Biochemist: This site on the terminase small subunit from Methylocystaceae mixes greasy leucines and methionine with positively charged lysine and arginine. How does an antibody Fv cover the first kind while accommodating the second?

Target: MAKRDRAYFERRLRRDHPTIYRDLLDGKYASVREASIAAGLQKDRSTLQVMKSQWGKATTAEKADFLKWARGVTRTAPSSTAPMPLLDKDRKLLPAAAARIEHIQTVLGMKMGKLMALMGFKPLNAALGLALRTGSRVNLDLEAALKKLLADNAHL

Starting Fv: VH: QVQLVESGGVVVQPGGSLRLSCAASGFTFSSYHMHWVRQAPGKGLEWVSLISDDGRFKHYSDSVKGRFTISRDNSKNSLYLQMNSLRTEDTALYYCAKESRSETEPLGLDAWGQGTLVTVSS VL: QSVLTQPPSASGTPGQRVTISCSGSSALDDWYYVNWYQHLPGTAPKLLIYSNNKRPSGVPDRFSGSKSGTSASLAISGLQSEDEADYYCAAVDYNLIWVFGGGTKLTVL

Structural biologist: Everything here, structure and binding verdict alike, is computed rather than measured. Numbering runs sequentially along each chain. Binder residues are marked heavy or light, and the rest are the target's.

Biochemist: Light Tyr32 rests against Ala126. Is the light Y32F variant predicted to bind more tightly than the starting design?

Structural biologist: No, less tightly. The phenylalanine leaves Ala126 and only grazes Leu124, so the hydroxyl may help position the ring.

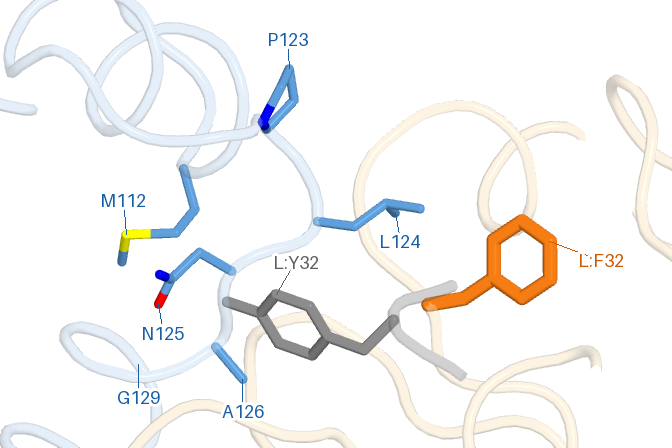
Light Y32F near Leu124 and Ala126, with the old side chain gray, the new one orange and target residues blue. Throughout, dashed lines are the polar contacts of just the one model drawn; the text counts only contacts that most of the models share.

Biochemist: In heavy S52Y + heavy T104W + light Y94Q, the serine sits against Thr134, the threonine makes a backbone hydrogen bond with Ala126, and the tyrosine brushes Met112, Gly113, Pro123 and Arg133. Is predicted binding gained or reduced?

Structural biologist: Greatly reduced, with no reliable pose. Two bulky rings may crowd the interface, but no single substitution can be blamed.

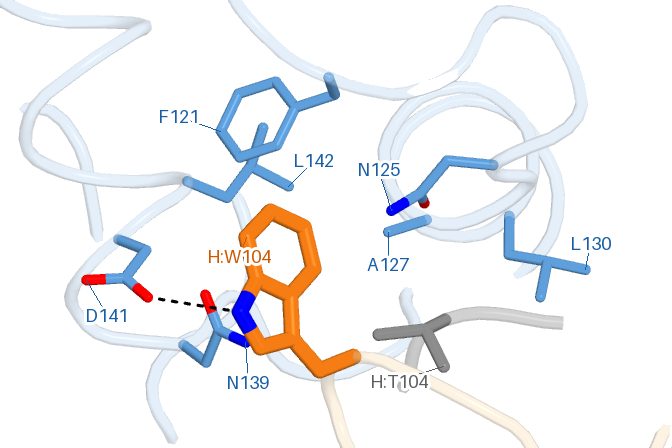
Heavy T104W near Asn125, Ala127 and Leu130.

Biochemist: Heavy Phe57 covers Arg133, Thr134 and Gly135, light Tyr32 meets Ala126, and light Tyr33 lies against Leu124, hydrogen-bonding to its backbone. Weaker or stronger in the model: heavy F57G + light Y32W + light Y33F?

Structural biologist: Far weaker, and the placement is uncertain. Glycine removes a broad packing surface, which may contribute.

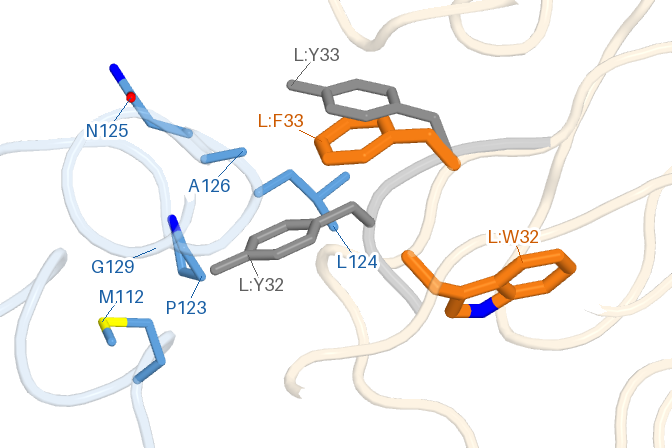
Light Y33F and light Y32W near Leu124 and Ala126, overlaid on the earlier design's pose.

Biochemist: Heavy Ser52 contacts Thr134, heavy Asp53 forms a salt bridge with Lys92, and light Leu96 nestles against Leu130, Arg133 and Thr134. Is heavy S52A + heavy D53W + light L96Q expected to bind more tightly?

Structural biologist: No, much less tightly, without a trustworthy pose. Losing a charge pair and making a greasy contact polar could both hurt.

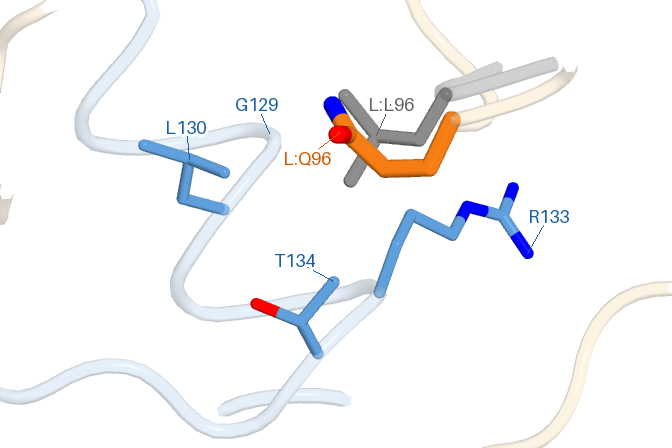
Light L96Q beside Leu130, Arg133 and Thr134.

Biochemist: Light Tyr33 has that hydrogen bond to the Leu124 backbone. Is predicted binding gained or reduced with light Y33F alone?

Structural biologist: Neither; it's about the same, so we keep tyrosine. The bond disappears, but the ring packs against Leu124 and Ala126, which perhaps compensates.

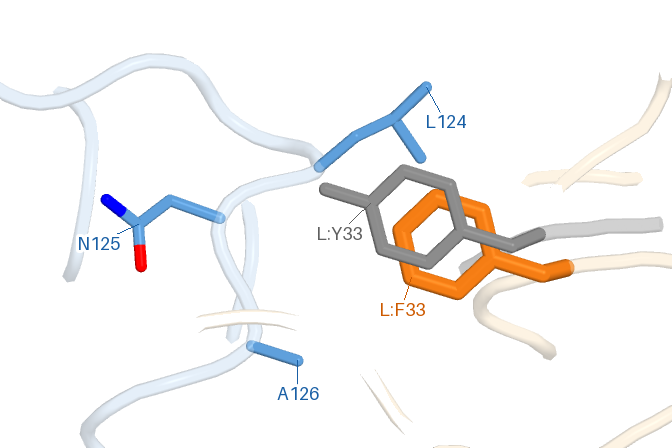
Light Y33F beside Leu124 and Ala126.

Biochemist: Heavy Ser102 skims Leu130 and Ser136, heavy Glu103 skims Ala127, Leu130, Arg137 and Asn139, and light Tyr32 meets Ala126. Weaker or stronger in the model: heavy S102Y + heavy E103W + light Y32F?

Structural biologist: Far weaker, with no dependable pose. Light Y32F is already unfavorable alone, and two large rings may not suit heavy CDR3.

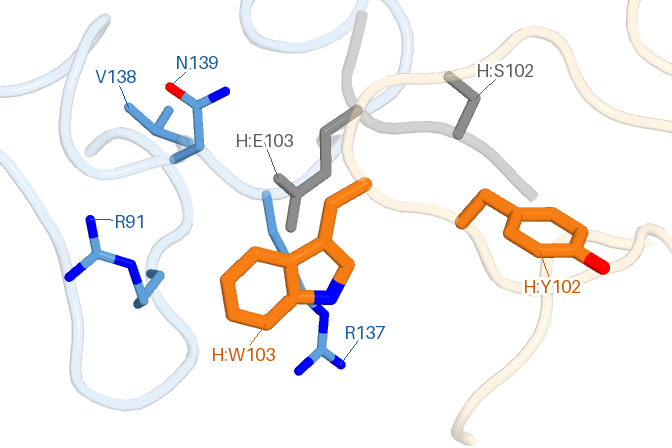
Heavy E103W and heavy S102Y near Arg137 and Asn139.

Biochemist: Heavy F57V + light Y33R + light Y94T replaces the rings over Arg133 to Gly135, on Leu124 and near Met112. Is it predicted to bind more tightly?

Structural biologist: No, far less tightly, and its position is unresolved. Removing three aromatics together probably sacrifices too much packing.

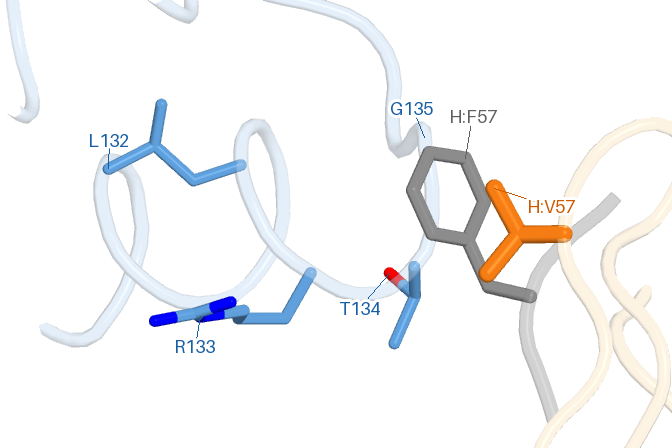
Heavy F57V beside Arg133, Thr134 and Gly135.

Biochemist: Heavy Asp54 pairs with Lys92, light Tyr32 meets Ala126, and light Tyr94 brushes Met112 and Pro123. Is predicted binding gained or reduced with heavy D54E + light Y32F + light Y94N?

Structural biologist: Reduced. Glutamate keeps the salt bridge, while asparagine packs against Met112 and hydrogen-bonds to the Pro123 backbone. The phenylalanine again only grazes Leu124, which might account for the decline.

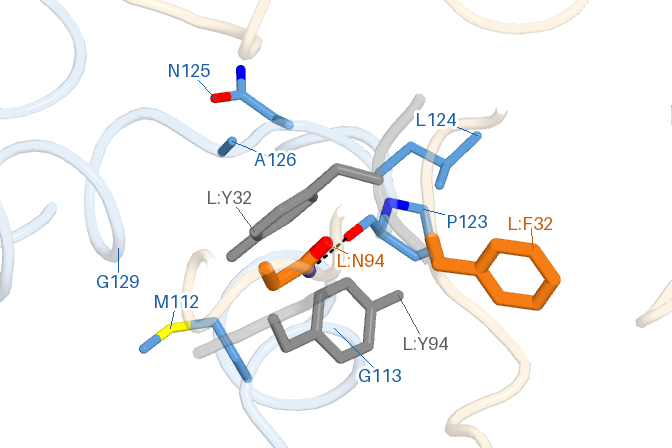
Light Y94N and light Y32F near Met112, Pro123 and Leu124.

Biochemist: Take that salt bridge between heavy Asp54 and Lys92 by itself. Weaker or stronger in the model: heavy D54S?

Structural biologist: Weaker. Serine hardly reaches Lys92. Heavy Arg56 also stops sitting near that lysine, but easing this repulsion apparently doesn't repay the lost charge pair.

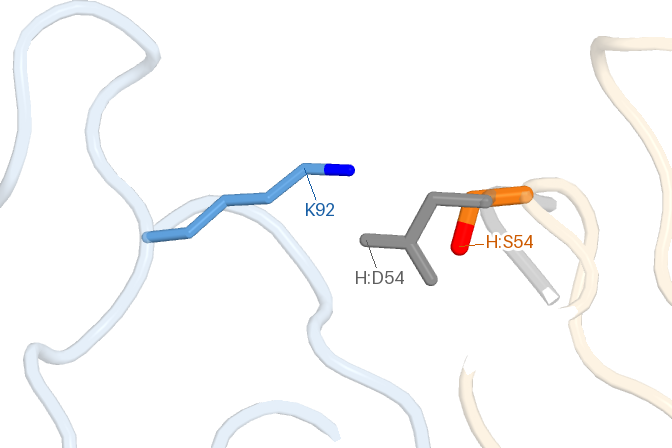
Heavy D54S beside Lys92.

Biochemist: Heavy Phe57 covers Arg133 to Gly135, heavy Arg101 lies near the similarly charged Arg137, and light Tyr32 meets Ala126. Is heavy F57Q + heavy R101G + light Y32M expected to bind more tightly?

Structural biologist: No, much less tightly, with no convincing pose. Any relief of repulsion may be outweighed by losing two rings and loosening the loop with glycine.

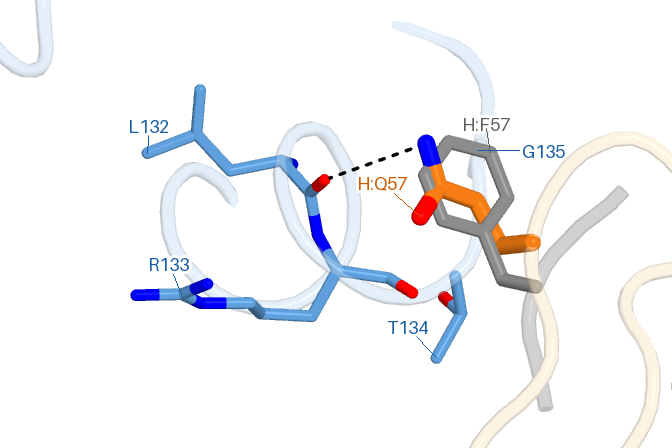
Heavy F57Q beside Arg133, Thr134 and Gly135.

Biochemist: Heavy His33 hydrogen-bonds to Thr134 and Ser136 and presses against Thr134. Is predicted binding gained or reduced with heavy H33N?

Structural biologist: Gained, and this variant becomes the working design. Asparagine loses both bonds and scarcely meets Thr134, so its contacts don't explain the gain. Perhaps a smaller residue lets its neighbors settle.

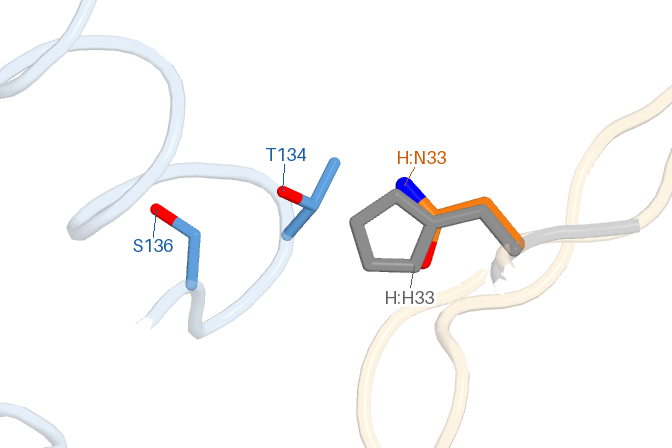
Heavy H33N near Thr134 and Ser136.

Biochemist: Heavy Phe57 covers Arg133 to Gly135, light Leu28 has no lasting target contact, and light Leu96 meets Leu130, Arg133 and Thr134. Weaker or stronger in the model: adding heavy F57Y + light L28N + light L96M?

Structural biologist: Stronger, so all three join the working design. Tyrosine keeps the ring's contacts, asparagine stays off the target, and methionine additionally reaches Gly129. New packing appears between heavy His59 and Arg133, heavy Arg101 and Leu130, and light Tyr32 and Leu124. The fit seems snugger, though the credit can't be divided.

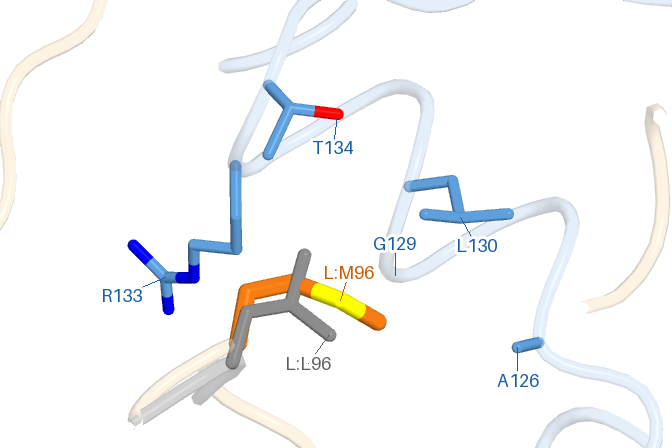
Light L96M beside Gly129, Leu130, Arg133 and Thr134.

Biochemist: Heavy Ser102 now just skims Leu130. Is heavy S102W predicted to bind more tightly than the working design?

Structural biologist: No, far less tightly. Tryptophan also only skims Leu130, while heavy Arg101 loses its Leu130 packing and a hydrogen bond to Thr134, and heavy Thr104 loses its packing with Asn125. The bulk probably displaces the loop.

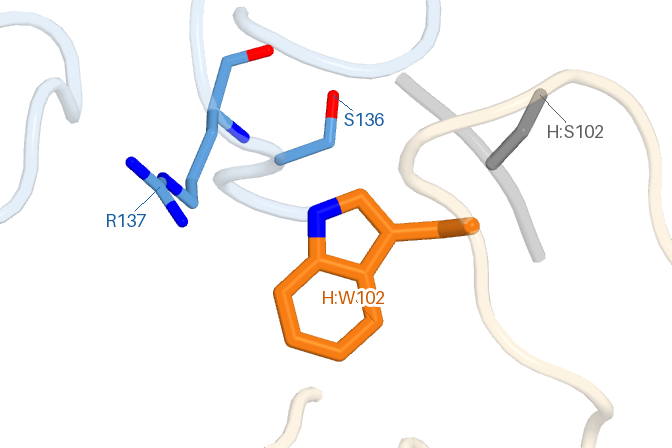
Heavy S102W near Ser136 and Arg137, with the old binder overlaid on the new pose.

Biochemist: Heavy Arg56 sits near Lys92, heavy Pro106 rests on Leu130, and light Tyr32 spans Leu124 and Ala126. Is predicted binding gained or reduced with heavy R56S + heavy P106R + light Y32N?

Structural biologist: Sharply reduced. Serine makes no stable contact, the new arginine still meets Leu130, and asparagine only grazes Leu124. Heavy Arg101 gives up Leu130 and Thr134 and lies near Arg137, while heavy Thr104 loses Asn125. Losing the ring or proline's rigidity could be responsible.

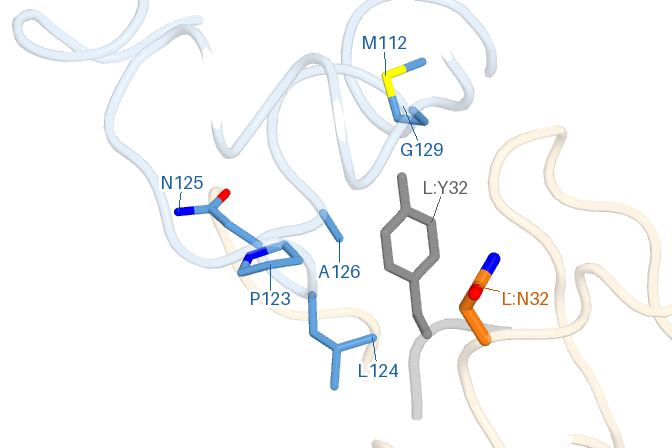
Light Y32N near Leu124 and Ala126.

Biochemist: Heavy Ser102 skims Leu130, heavy Glu103 skims Ala127, Leu130 and Asn139, and light Tyr94 now packs against Met112 and Gly113. Weaker or stronger in the model: heavy S102T + heavy E103D + light Y94S?

Structural biologist: Weaker. Threonine and aspartate touch only lightly, the latter also reaching Arg137, and serine merely brushes Met112, Gly129 and Arg133. Packing of heavy His59 on Arg133 and heavy Arg101 on Leu130 disappears. The missing ring is one plausible cause.

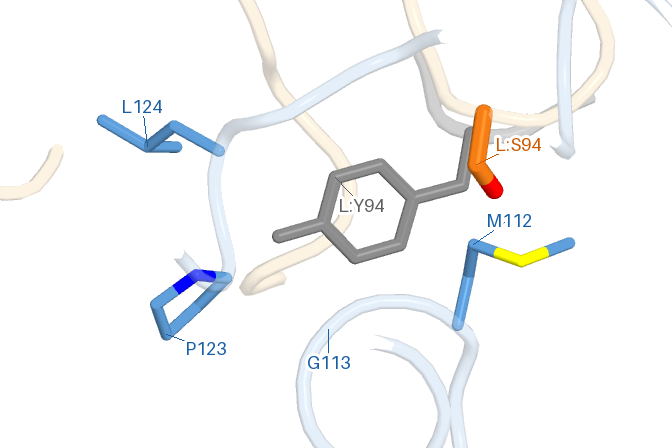
Light Y94S near Met112 and Gly113.

Biochemist: Which design comes out best?

Structural biologist: The one carrying heavy H33N + heavy F57Y + light L28N + light L96M. It is predicted to bind far better than the start, with moderate confidence in the interface.

Final Fv: VH: QVQLVESGGVVVQPGGSLRLSCAASGFTFSSYNMHWVRQAPGKGLEWVSLISDDGRYKHYSDSVKGRFTISRDNSKNSLYLQMNSLRTEDTALYYCAKESRSETEPLGLDAWGQGTLVTVSS VL: QSVLTQPPSASGTPGQRVTISCSGSSANDDWYYVNWYQHLPGTAPKLLIYSNNKRPSGVPDRFSGSKSGTSASLAISGLQSEDEADYYCAAVDYNMIWVFGGGTKLTVL

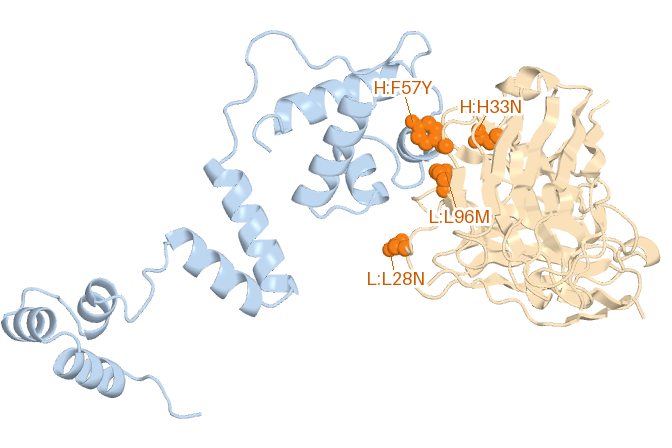
The final complex, with the target pale blue, the binder pale orange and side chains changed from the start as orange spheres.

Biochemist: So what does this target want from a binder?

Structural biologist: The predictions favor acids at heavy 53 and 54 facing Lys92, an aromatic at heavy 57 over Arg133 to Gly135, and a hydrophobic chain such as methionine at light 96 against Leu130. They favor tyrosine at light 32, either tyrosine or phenylalanine at light 33 against Leu124, and asparagine over histidine at heavy 33. Light Tyr94 on Met112 and heavy Arg101, Thr104 and Pro106 along Asn125 to Thr134 look worth keeping, though like several of these positions they never change alone. The predictions argue against bulk at heavy 102, neutralizing heavy 54, and stripping several rings at once.